The target is a bacterial DUF2059 domain-containing protein.

Target sequence: MKQVCVGMLILMAIVSGQAQDIGQSKDFDYTTYGQMIYWKALTPEEKKVFLHAYLYRTYEIGNELKQNRKLKSAAPRYSAEIAEPVYKIFRDLDETGKNDLIYWIDTFYKHEFNHKESFNKALPYAFRKLKSGPETMNDVYKRSYPQ

Starting minibinder: MVLSEDARAFLDFLRNRNPDGATRAAVRKLKQHKDKGRSDDEIIAFLSSLPHDQKVFLFYIVIRAYQDPELREIVDDDDDDDDDDAAARRRRRS

All structures and binding effects described here are computational predictions, not measurements.

## Mutant 1: Arg64Phe and Asp79Ser

The binder's Arg64 sits in helix 4, near the like-charged target Arg57, while Asp79 has no lasting contact. Swapping both is predicted to weaken binding, so the parent sequence stays. Phe64 packs against target Tyr54, Arg57 and Ile61, but the binder shifts and its Leu71 loses Ile61. Losses elsewhere may outweigh the relief from charge repulsion.

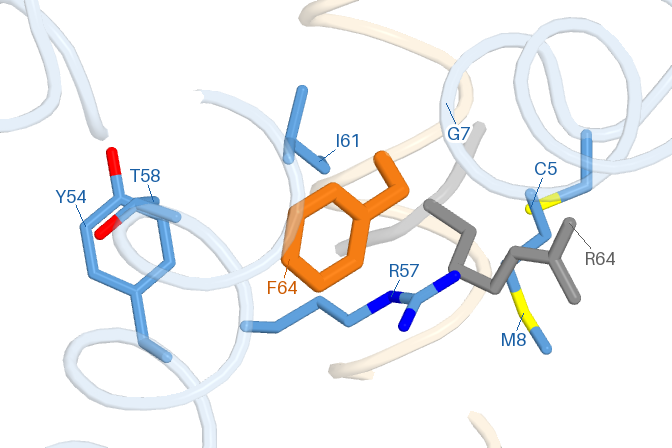
Arg64Phe near target Tyr54, Arg57 and Ile61, with the old side chain gray, the new one orange and target residues blue. In every panel, a dashed line is a polar contact in that particular model; some don't hold up in repeat predictions, and the text doesn't count them.

## Mutant 2: Leu30Val and Pro69Arg

Leu30, in the binder's helix 2, rests against target Phe28, Tyr33 and Tyr38. Pro69, in helix 4, has no steady partner. Predicted binding is greatly improved, and this mutant becomes the parent sequence. Val30 keeps only Tyr33, while Arg69 hydrogen-bonds to target Thr31 as the binder resettles. That bond, or removing a helix-straining proline, could explain the gain, though neither swap is tested alone.

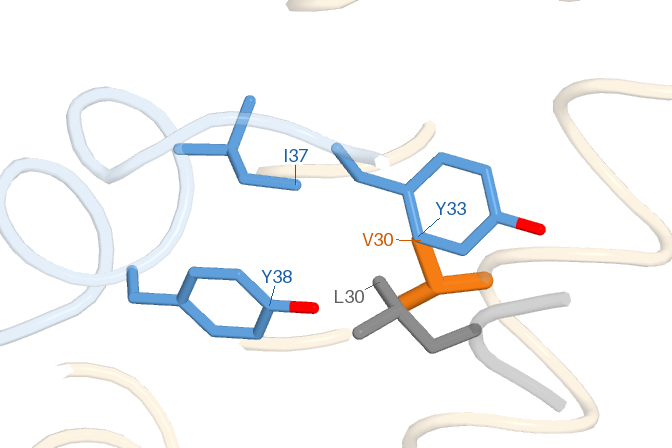
Leu30Val beside target Tyr33, Ile37 and Tyr38, with the old binder overlaid on the new pose.

## Mutant 3: Glu70Gln and Leu71Ala

In helix 4, binder Glu70 hydrogen-bonds to target Asn120, and Leu71 lies against target Ile61 and Leu65. This pair of swaps is expected to hurt and is dropped. Gln70 only grazes Asn120 and Ile82, and Ala71 touches target Tyr78 instead of its old partners. Alanine is probably too short for that hydrophobic patch, and the lost hydrogen bond may also matter.

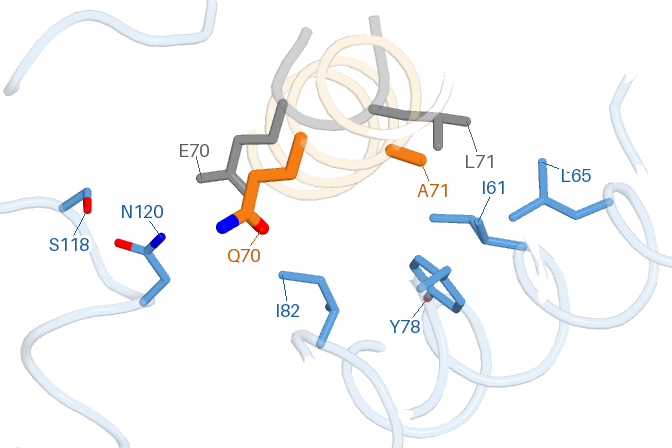
Glu70Gln and Leu71Ala among target Ile61, Leu65, Tyr78, Ile82 and Asn120.

## Mutant 4: Lys31Asn and Phe57Tyr

The binder's Lys31 leans on target Tyr33 from helix 2, while Phe57, in helix 4, makes no regular contact. The mutant is predicted to weaken binding sharply and is set aside. Asn31 just brushes target Asp27 and Asp29, and Tyr57 finds no partner. Lysine's long chain may suit Tyr33 better, but the contacts hardly explain so large a drop.

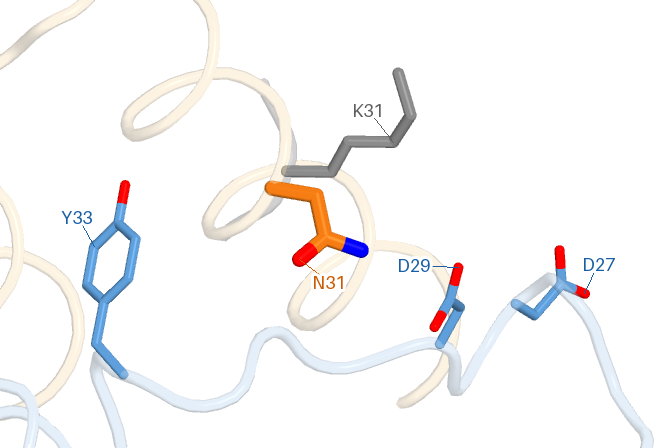
Lys31Asn near target Asp27, Asp29 and Tyr33.

## Mutant 5: Phe13Tyr and Leu47Phe

Binder Phe13, in helix 1, touches target Leu11 and Val15. Leu47, in helix 3, meets target Ile37 and Tyr38. Together the swaps are predicted to be strongly deleterious, and neither is kept. Tyr13 loses its contacts, while Phe47 retains both partners in a shifted pose. The bulkier ring at 47 may fit poorly, or tyrosine may be too polar at 13.

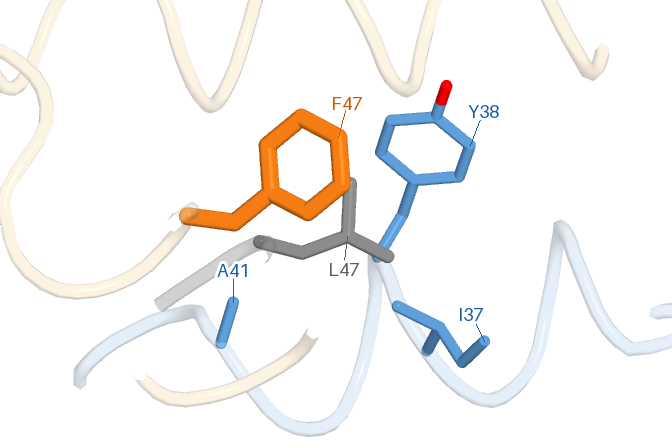
Leu47Phe beside target Ile37, Tyr38 and Ala41.

## Mutant 6: Lys31Tyr and Leu71Phe

Aromatic rings replace binder Lys31, which touches target Tyr33, and Leu71, which touches target Ile61 and Leu65. Predicted binding is reduced, so the parent sequence stands. Tyr31 still reaches Tyr33, but Phe71 holds only Leu65. Both alanine and phenylalanine at 71 lose Ile61, suggesting that leucine's shape suits this patch.

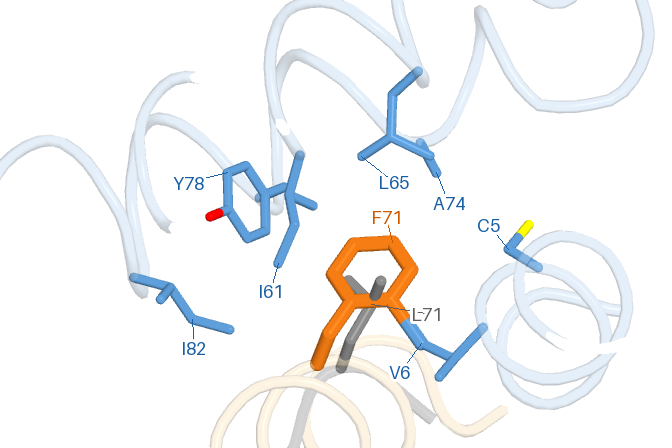
Leu71Phe near target Ile61, Leu65 and Tyr78.

## Mutant 7: Phe59Tyr and Arg64Glu

From helix 4, binder Phe59 nestles among target Gln35, Tyr38, Trp39, Leu42 and Phe50, while Arg64 lies along target Arg57. The swaps are expected to hurt badly and are discarded. Tyr59 hydrogen-bonds to target Glu46 but loses Gln35, Tyr38 and Trp39. Its hydroxyl may pull the ring out of this largely hydrophobic pocket. Glu64 touches Arg57 without forming a salt bridge, despite the opposite charges.

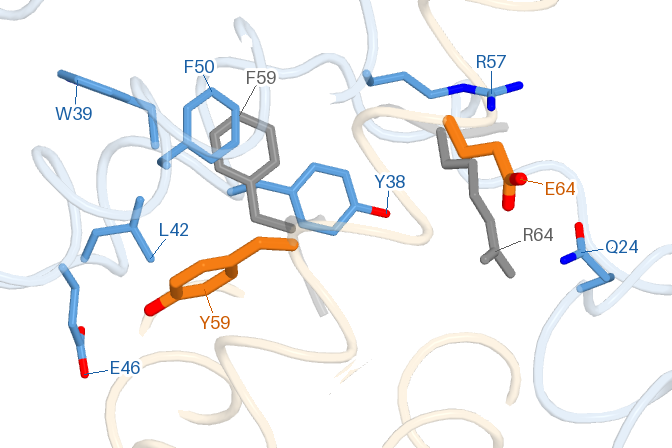
Phe59Tyr and Arg64Glu with target Tyr38, Trp39, Leu42, Glu46, Phe50 and Arg57.

## Mutant 8: Val27Gln and Leu47Val

Val27, in the binder's helix 2, contacts target Phe28, Tyr30 and Tyr33, and Leu47 contacts target Ile37 and Tyr38. Predicted binding is greatly reduced, leaving the parent sequence in place. Gln27 merely skims Phe28 and Tyr30, and Val47 trades Ile37 for target Ala41. A polar amide probably suits the aromatic patch poorly, and valine may be too short at 47.

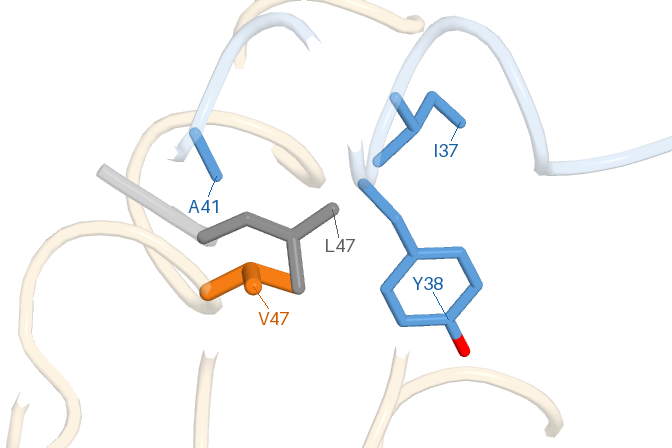
Leu47Val beside target Ile37, Tyr38 and Ala41.

## Mutant 9: Phe13Met and Phe59Met

Methionine replaces binder Phe13, against target Leu11 and Val15, and Phe59, in the pocket around target Trp39. The result is predicted to be roughly neutral and is not carried forward. Met13 makes no lasting contact, and Met59 keeps only Leu42 and Phe50. Apparently neither ring is essential, and a flexible hydrophobic chain can serve at 59.

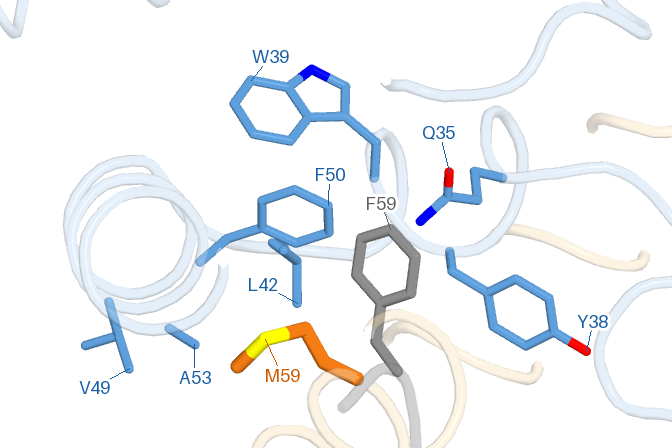
Phe59Met among target Tyr38, Trp39, Leu42 and Phe50.

## Mutant 10: Arg24Glu and His52Lys

Binder Arg24, in helix 2, touches target Phe28 and hydrogen-bonds to the backbone of target Gly23. His52, in helix 4, hydrogen-bonds to target Glu46. Predicted binding is essentially unchanged, and the parent sequence remains. Glu24 keeps Phe28 and bonds to target Ser25 and, through backbone, Tyr30. Lys52 touches Glu46 without the hydrogen bond. The gains and losses may cancel.

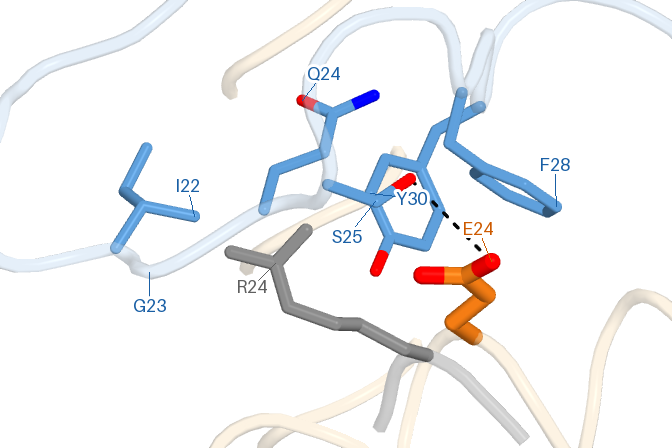
Arg24Glu near target Gly23, Ser25, Phe28 and Tyr30.

## Mutant 11: Phe59Met and Ile63Ser

Binder Phe59 fills the pocket around target Trp39, and Ile63, one helical turn along, packs against target Gln35, Phe50, Tyr54 and Phe119. This combination is predicted to strengthen binding and becomes the parent sequence. Met59 keeps all of phenylalanine's partners and adds Phe119, while Ser63 touches only Phe50. Since methionine brings no net gain in mutant 9, the smaller neighbor may be what lets it settle in.

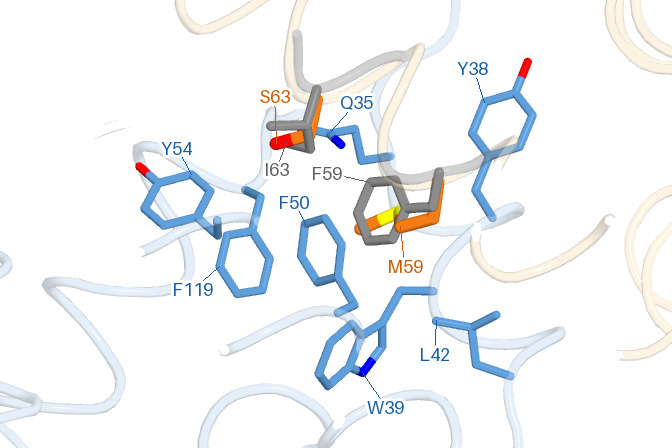
Phe59Met and Ile63Ser among target Gln35, Trp39, Phe50, Tyr54 and Phe119.

## Mutant 12: Val27Met and Arg92Leu

The binder's Val27 now touches target Phe28 and Tyr30, while Arg92, in the tail, has no steady partner. These swaps are expected to make little difference and are not kept. Met27 holds both rings and reaches target Tyr38, and Leu92 stays uninvolved. The aromatic patch seems to accept a longer hydrophobic chain without rewarding it.

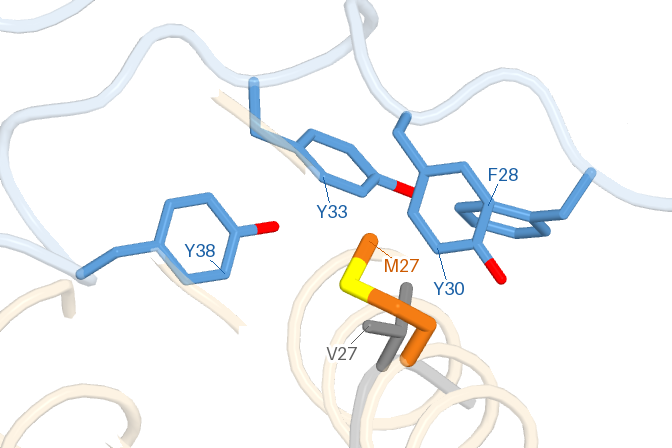
Val27Met against target Phe28, Tyr30 and Tyr38.

## Mutant 13: Met59His and Tyr66Ser

Binder Met59 occupies the pocket. Tyr66, also in helix 4, hydrogen-bonds to the backbone of target Thr31 and Gly34, packs against Gln35 and Ser118, and has a backbone bond with Asn120. The pair is predicted to be deleterious and is dropped. His59 keeps methionine's partners, but Ser66 retains only a bond to Asn120. Losing tyrosine's reach is a likely cause, though burying a polar histidine could contribute.

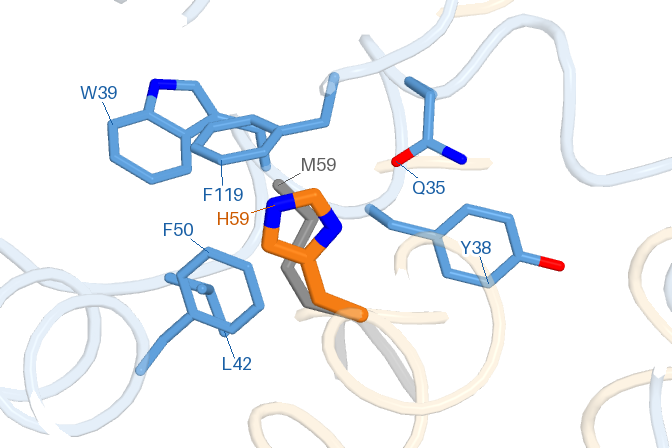
Met59His among target Tyr38, Trp39, Leu42, Phe50 and Phe119.

## Mutant 14: Arg8Glu and Asp12Glu

Neither Arg8 nor Asp12, both in the binder's helix 1, touches the target consistently. Predicted binding is about unchanged, so the parent sequence stays. The glutamates find no partners either, which probably explains why even a charge reversal is tolerated.

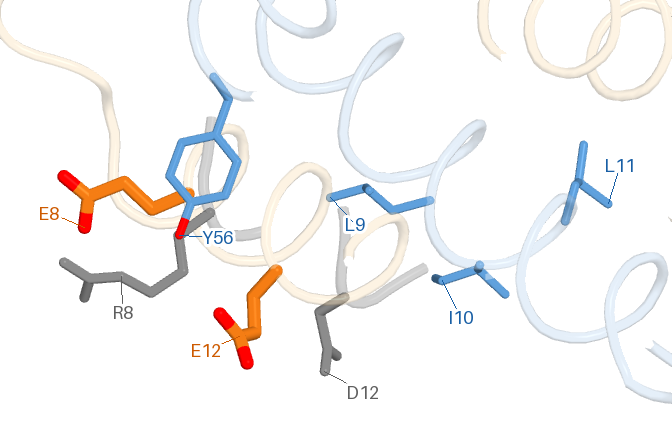
Arg8Glu and Asp12Glu with target Leu9, Ile10, Leu11 and Tyr56.

## Mutant 15: Phe13Val and Ser63Asp

Binder Phe13 now rests on target Leu9, and Ser63 on target Phe50. The swaps are predicted to be about neutral and are not adopted. Val13 loses its contact. Asp63 hydrogen-bonds to target Gln35 and touches Phe50 and Tyr54, but binder Tyr66 and Gln67 lose bonds to target Gly34 and Thr58, perhaps offsetting the gain.

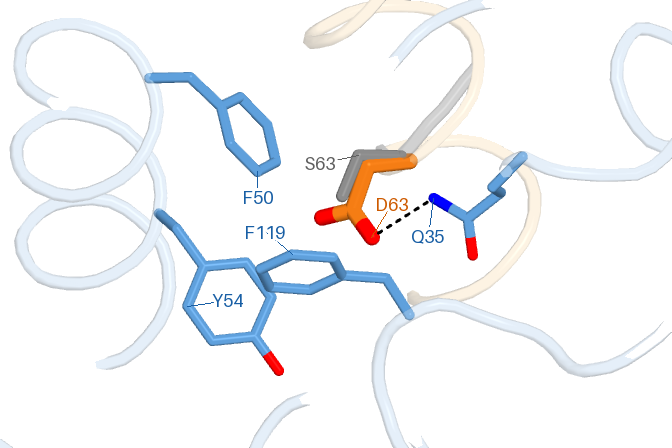
Ser63Asp among target Gln35, Phe50, Tyr54 and Phe119.

## What the predictions favor

The best design is mutant 11, carrying Leu30Val, Pro69Arg, Phe59Met and Ile63Ser. Its interface is modelled with confidence, and its predicted binding is far better than the starting design's.

Final sequence: MVLSEDARAFLDFLRNRNPDGATRAAVRKVKQHKDKGRSDDEIIAFLSSLPHDQKVFLMYIVSRAYQDRELREIVDDDDDDDDDDAAARRRRRS

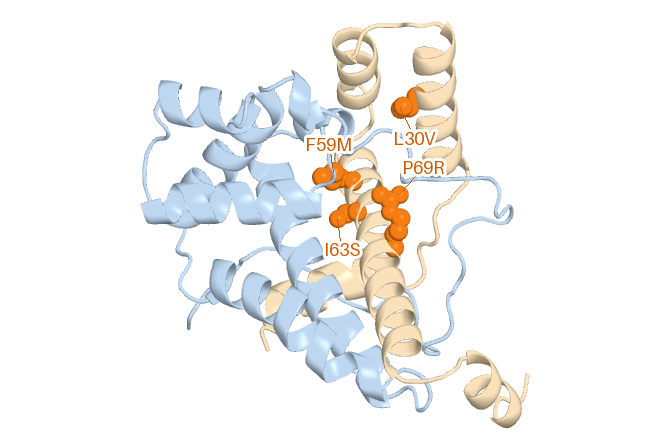
The final complex, with the target pale blue, the binder pale orange and side chains that differ from the start as orange spheres.

The binder's helix 4 carries most of the interface. The predictions favor a hydrophobic residue at 59 for the pocket around target Trp39 and Phe50, ideally methionine with a small polar neighbor at 63. They also favor Tyr66 reaching the target's backbone, Arg69 bonding to target Thr31, Glu70 bonding to target Asn120, and Leu71 against target Ile61 and Leu65. Binder Lys55, Asp68 and Asp77, never varied, add salt bridges to target Glu46, Arg57 and Arg77, respectively.

In helices 2 and 3, the preferred residues are valine or methionine at 27, Val30 and Lys31 against the target's aromatic loop, and Leu47 against target Ile37 and Tyr38. Binder positions 8, 12 and 92 appear tolerant.

Because every swap comes paired, the warnings are inferences. The predictions argue against polar side chains at 27 or 59, resizing Leu47 or Leu71, shortening Tyr66, and replacing Lys31 or Arg64, even though the latter faces another arginine.